Side-chain substitutions in a minibinder against a bacterial terminase

The binder covers a surface of a bacterial terminase that runs from a group of strands, across several loops, to a set of helices. This surface mixes aliphatic and aromatic side chains with polar and charged ones. The binder is a 65-residue minibinder with three helices.

Target sequence: MMALKNYTSQVSASRSISLIEDKLAHHGARQILKEYTADGRVACIAFIMHINGIELPFHLPARIEACEKVLKAKVRRPNKATYKRIHDQAERTAWKILADWVDAQMAMIELAQVDVLEVFLPYLFDRAKRQTFYQALQTQGFQKALPAFCSVTESKGGD

Starting binder sequence: MSEEEKGRAIIESFKLAIEEYEERKRAAGEPLSTAEESMKPGGDEHSVSDIIDIFAPLFEKALAQ

Backbone model:
Amino acid sequence: MMALKNYTSQVSASRSISLIEDKLAHHGARQILKEYTADGRVACIAFIMHINGIELPFHLPARIEACEKVLKAKVRRPNKATYKRIHDQAERTAWKILADWVDAQMAMIELAQVDVLEVFLPYLFDRAKRQTFYQALQTQGFQKALPAFCSVTESKGGD
Amino acid sequence: MSEEEKGRAIIESFKLAIEEYEERKRAAGEPLSTAEESMKPGGDEHSVSDIIDIFAPLFEKALAQ
């Protein structure tokens, strides 16, 4: 069983998001958008990169619900206060994990080990269909032809 | 074709799809949509969808080689 990295992180979601913004801006994103939930939490970060002569939008969601599921599994008798604390920790953890991932990817791009499109193509956002390119590949049946691509950004040990 | 080669085919086919999209816009006398416009209410929501539609058959053809 894989342990959740950063499950005790005290780094605020806001700080992790700022680090993501800093790394994206340093590597060519000139427009970054935060979309908020009604309760004032950041739901996703979108950004625009200039690639191949055109500006393209990308959507980076934090996987807060997945983190929350893992943290909930460790609690014996939760109440409303417990669930709120778990949700707050899941938010911090999910954004910290994403920030660490972005940092690593930017380092690889800087070292010319991957190109920018290769890293971010799965997150290209189709606003008309309200889905990422990765989701489009899954819904349009490309997954059989593209197992390497469909798994390139997934965690280790996935089926 | 190896999984690495399939991954490269995706990237190459997508870059070709962008080029074809740009040529279609230029031939029609239409401006390229910007990602900023595609993110606004009422902006051009279809640019990415159009590029993906161009990409799919290019990629399928590349795999058949």

All structures here are computed, and every stated effect on binding comes from a calculated assessment of the interface rather than an experiment. Each round compares a variant with the best design so far.

Problem 1. What follows from substituting A to E at position 56, in the binder's third helix?

Solution. The modelled interface improves. Alanine rests against target F142, whereas glutamate lies against target Q140, and binder H46 loses contact with target A128. A longer, polar side chain may suit the neighbouring glutamine. E56 is carried forward.

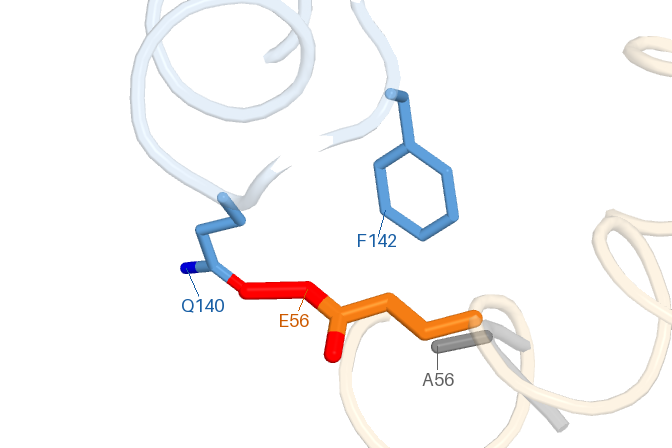
A to E at position 56, with the old side chain in gray, the new one in orange, and target Q140 and F142 in blue. Throughout, dashed lines are the polar contacts of just the one model drawn; the discussion ignores those that don't recur across predictions.

Problem 2. How does the design respond to K to I at position 6, in the first helix?

Solution. The modelled interface holds about level. Lysine only grazes target K144 and A145. Isoleucine settles against A145, but binder I18 loses contact with target I54, so gain and loss may cancel. K6 stays.

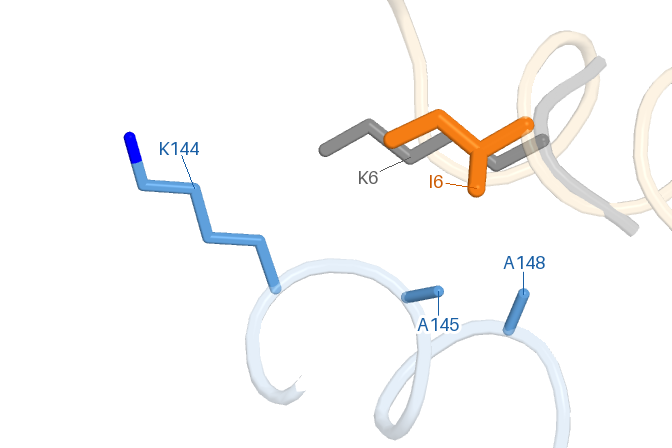
K to I at position 6, with target K144, A145 and A148.

Problem 3. What is the effect of S to H at position 49, in the third helix?

Solution. Little changes in the quality of the modelled interface. Serine skims target D126, A128 and K129, while histidine lies against them and hydrogen bonds to D126. Contacts also appear elsewhere, including binder M39 with target F47. These additions bring no evident benefit, and S49 remains.

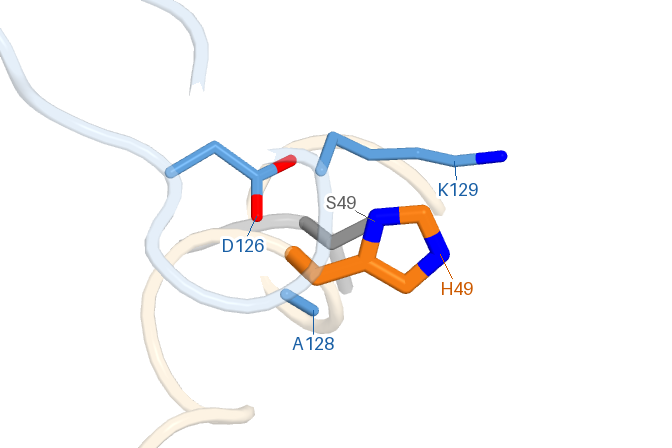
S to H at position 49, with target D126, A128 and K129.

Problem 4. This round substitutes Y to K at position 21, in the first helix. What happens?

Solution. The modelled interface deteriorates sharply, and the variant cannot be placed reliably on the target. Tyrosine meets target I54 in the starting design but has no consistent partner in the best design so far, so contacts do not explain the loss. Its ring may support the binder's own fold. Y21 is kept.

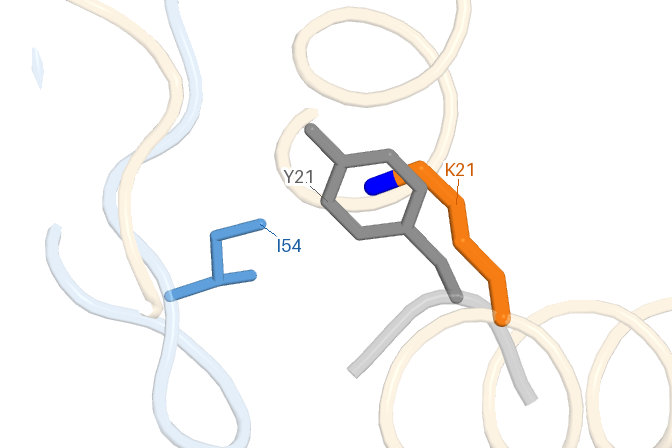
Y to K at position 21, overlaid on the earlier design's pose, with target I54.

Problem 5. What does I to S at position 10, also in the first helix, do?

Solution. It causes a large deterioration in the modelled interface. Isoleucine nestles against target F133 and F149, while the serine variant has no dependable binding geometry. A small hydroxyl side chain is probably a poor replacement for hydrocarbon beside these aromatic rings. I10 stays.

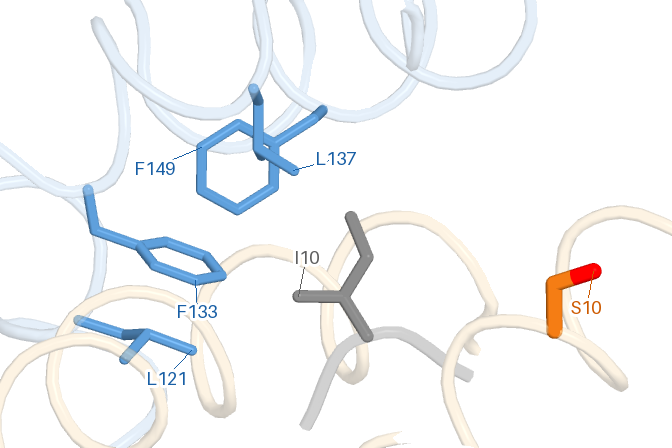
I to S at position 10, overlaid on the earlier design's pose, with target L121, F133, L137 and F149.

Problem 6. How does E to M at position 60, in the third helix, fare?

Solution. The modelled interface is about as good as before. Glutamate leans on target F142, and methionine only brushes target Q140 and F142. Although more hydrophobic, it makes no closer contact with the ring, and it is not adopted.

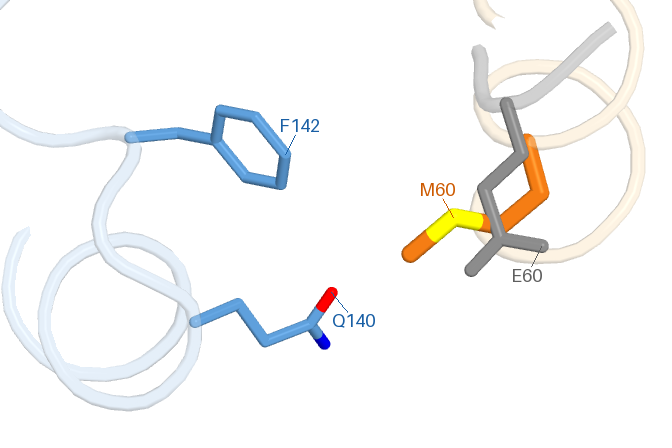
E to M at position 60, with target Q140 and F142.

Problem 7. What about a charge reversal, E to K at position 60?

Solution. The modelled interface neither improves nor deteriorates appreciably. Lysine gives up the contact with target F142 and finds no lasting replacement, which suggests that this position contributes little. E60 remains.

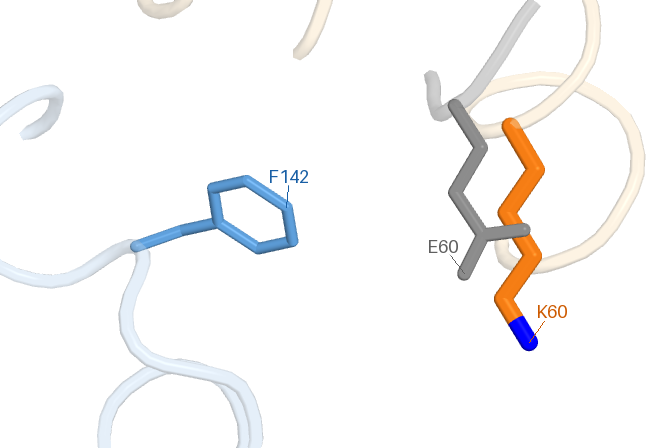
E to K at position 60, with target F142.

Problem 8. What comes of E to S at position 36, in the second helix?

Solution. The modelled interface deteriorates greatly. Glutamate lies against target Q31 and hydrogen bonds to it, whereas with serine the binder's placement becomes uncertain. Serine may be too short to reach that strand, and it is also less favorable in a helix. E36 is retained.

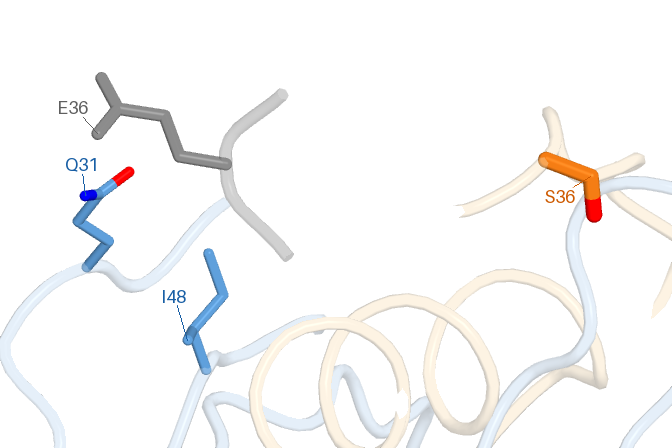
E to S at position 36, overlaid on the earlier design's pose, with target Q31 and I48.

Problem 9. How does S to P at position 33, in the loop before the second helix, affect the design?

Solution. This substitution improves the modelled interface. Serine has no regular target partner, and proline only grazes target E55. Elsewhere, binder E3 gains contact with target K144 and a hydrogen bond to the backbone of target A145, while binder M39 meets target Q31. Proline restricts the backbone, so it may act indirectly by steadying the loop. P33 joins E56 in the best design so far.

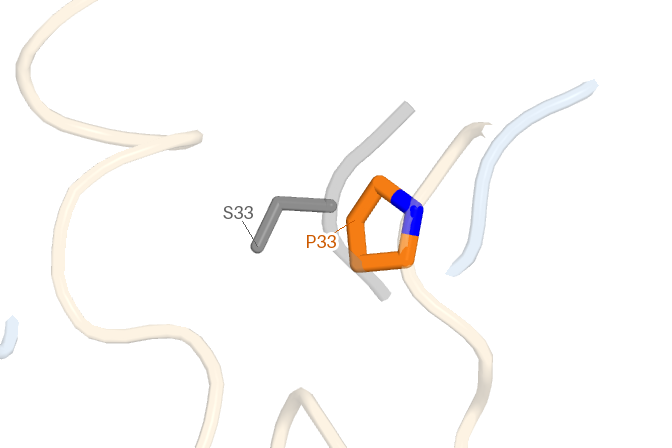
S to P at position 33, with no target residue near enough to be drawn.

Problem 10. What is the result of K to R at position 15, in the first helix?

Solution. The modelled interface stays roughly level. Both residues form a salt bridge with target D115 and rest against target L117, and arginine adds a hydrogen bond to target N52. Binder S38 gains a hydrogen bond to the backbone of target E55, while binder E3 loses contact with target K144. The shared positive charge may matter more than these differences. K15 is kept in this round.

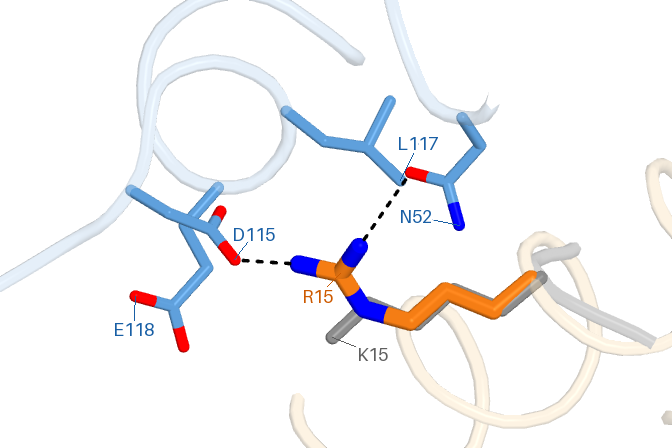
K to R at position 15, with target N52, D115, L117 and E118.

Problem 11. What happens when K to R at position 15, S to L at position 38 and E to Q at position 56 are made together, one in each helix?

Solution. Together they improve the modelled interface. Binder R15 again adds a hydrogen bond to target N52. Binder L38 keeps serine's backbone hydrogen bond to target R127 and also fits against target I48, E55 and P57, a partly hydrophobic strand surface that plausibly suits leucine. Binder Q56 hydrogen bonds to target Q140, which glutamate by now only brushes.

Elsewhere, binder M39 reaches target A46 and binder S49 hydrogen bonds to target D126. Binder A35 loses contact with target E55, and binder E37 loses its backbone hydrogen bond to target R127. Arginine alone makes little difference in round 10, but no single substitution can be credited here. All three are carried forward.

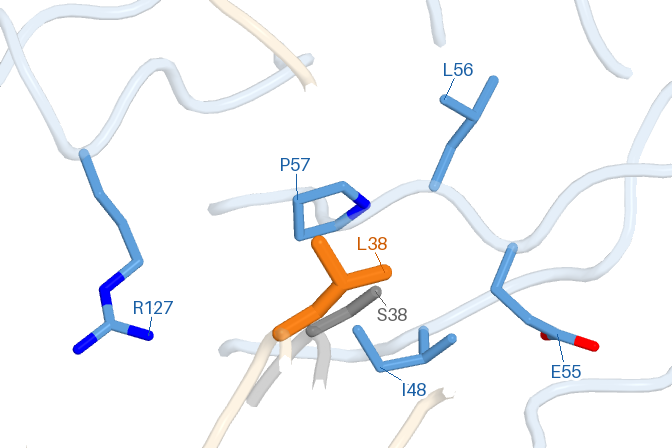
S to L at position 38, with target I48, E55, L56, P57 and R127.

Problem 12. This round combines E to P at position 3 and E to Q at position 22, both in the first helix, with P to D at position 41, in a loop. How does it fare?

Solution. On balance, the modelled interface is unmoved. Binder P3 loses glutamate's contacts with target K144 and A145. Binder Q22 turns a glancing contact into hydrogen bonding with the backbone of target N52 and G53, while binder D41, like proline, only skims target R127. Other contacts shift in both directions, so opposing effects may be hidden. None of the three is kept.

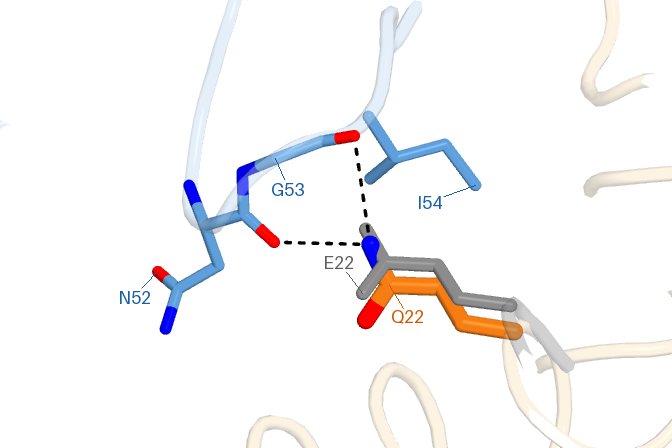
E to Q at position 22, with target N52, G53 and I54.

Problem 13. What follows from A to R at position 35, in the second helix?

Solution. The modelled interface deteriorates severely. Alanine sits against target Q31 and I48, and the arginine variant yields no trustworthy arrangement of the complex. A methyl group probably fits against these strands where a long, charged side chain cannot. A35 stays.

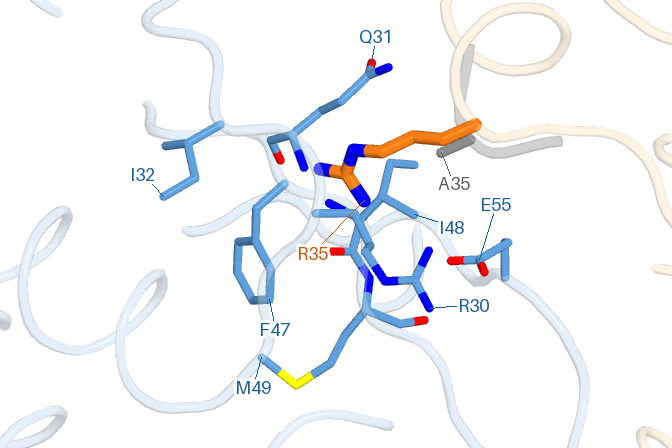
A to R at position 35, overlaid on the earlier design's pose, with target residues including Q31, I48 and E55.

Problem 14. What does T to S at position 34, just before the second helix, do?

Solution. It leaves the modelled interface much as it is. Either residue makes only faint contact with target E55, so threonine's extra methyl group appears to matter little. T34 remains.

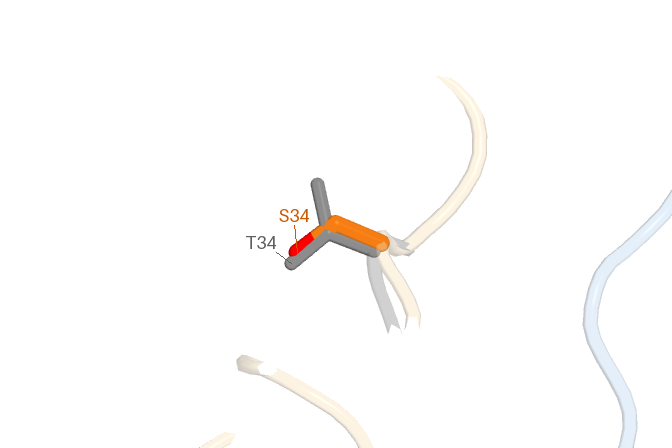
T to S at position 34, with no target residue near enough to be drawn.

Problem 15. How does the design respond to E to K at position 37, in the second helix?

Solution. The modelled interface holds steady. Both residues sit at the fringe of target R127, and binder P33 gains contact with target I54. Position 37 is perhaps too loosely engaged with the arginine for its charge to count. E37 is kept.

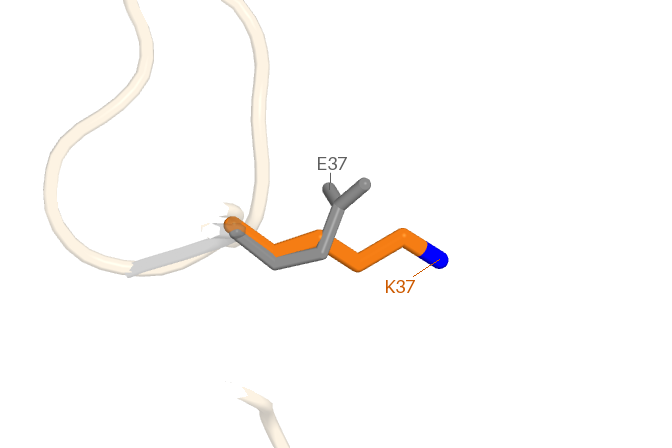
E to K at position 37, with no target residue close enough to appear.

Problem 16. What is the effect of E to D at position 3, near the start of the first helix?

Solution. The modelled interface comes out about even. The shorter aspartate still meets target K144 but loses the hydrogen bond to the backbone of target A145. As in round 12, that bond appears dispensable. E3 stays.

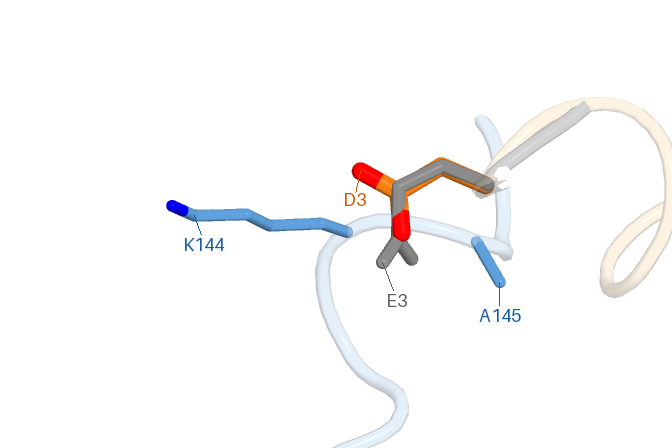
E to D at position 3, with target K144 and A145.

Problem 17. What comes of E to Q at position 45, in the loop before the third helix?

Solution. There is no clear gain or loss in the modelled interface. Glutamine gives up the salt bridge and close contact with target R127, but the backbone-to-backbone hydrogen bond with target A128 survives. This loop may depend more on its backbone than on that charge pair. E45 is retained.

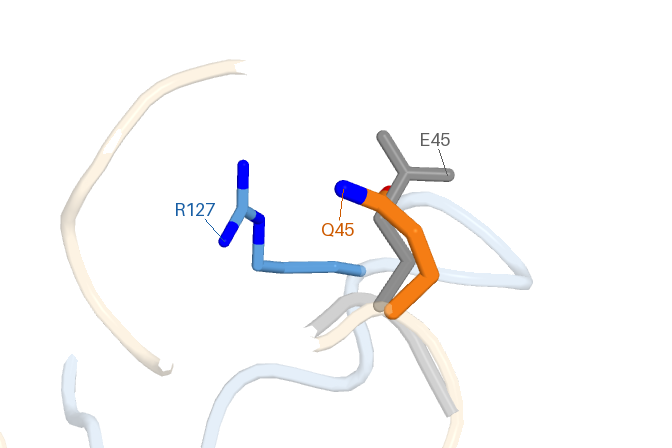
E to Q at position 45, with target R127.

Problem 18. With binder L38 and Q56 in place, what does R to K at position 15 do?

Solution. The modelled interface is essentially as good. Lysine loses the hydrogen bond to target N52 but keeps the salt bridge with target D115 and the contact with target L117. The improvement in round 11 therefore probably comes from L38, Q56 or both. R15 remains in the best design so far.

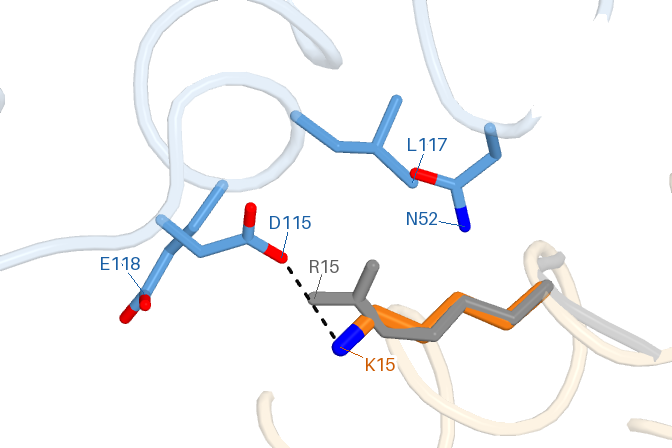
R to K at position 15, with target N52, D115, L117 and E118.

Problem 19. How does E to P at position 22, in the first helix, fare?

Solution. The modelled interface again stays level. Glutamate grazes target N52, G53 and I54, while proline rests against I54. Binder I18 and L32 also gain contact with that isoleucine as binder Y21 loses it, and binder R15 adds a salt bridge with target E118. The gains may offset proline's usual cost in a helix. E22 is kept.

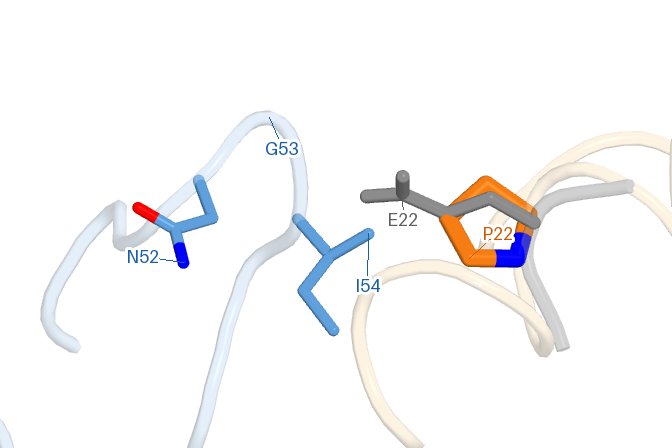
E to P at position 22, with target N52, G53 and I54.

The best design overall is the one from round 11, whose modelled interface is confidently predicted and greatly improved over the start. It carries K to R at position 15, S to P at position 33, S to L at position 38 and A to Q at position 56.

Final binder sequence: MSEEEKGRAIIESFRLAIEEYEERKRAAGEPLPTAEELMKPGGDEHSVSDIIDIFQPLFEKALAQ

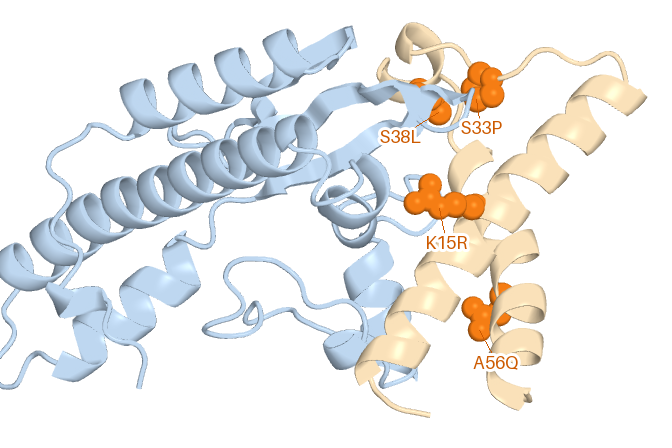
The whole final complex, with the target in pale blue, the binder in pale orange, and side chains that differ from the start as orange spheres.

The predictions favor a binder that presents a hydrophobic face to the target's helices. Binder I10, I11, F14, I52 and F55 cover the region around target L117, L121, F133 and L137, while binder F59 and L63 meet target F142. Of these binder positions only 10 is varied, and it strongly favors isoleucine over serine. Beside this face, either lysine or arginine at position 15 pairs with target D115, and a longer polar residue, glutamate or glutamine, at position 56 reaches target Q140.

Against the target's strands, the predictions favor a small residue at binder position 35, glutamate at 36 and proline in the preceding loop at 33. Binder L38 and M39 supply hydrophobic contact here, though neither is tested alone. The following binder loop holds target R127 and A128 through backbone hydrogen bonds and tolerates losing its salt bridge.

The substitutions to avoid, according to the predictions, are serine at binder position 10 or 36, arginine at 35, and lysine in place of the tyrosine at 21. Positions 3, 6, 22, 34, 37, 41, 45, 49 and 60 tolerate the replacements tried, and an extra contact at such a position does not by itself mean stronger predicted binding.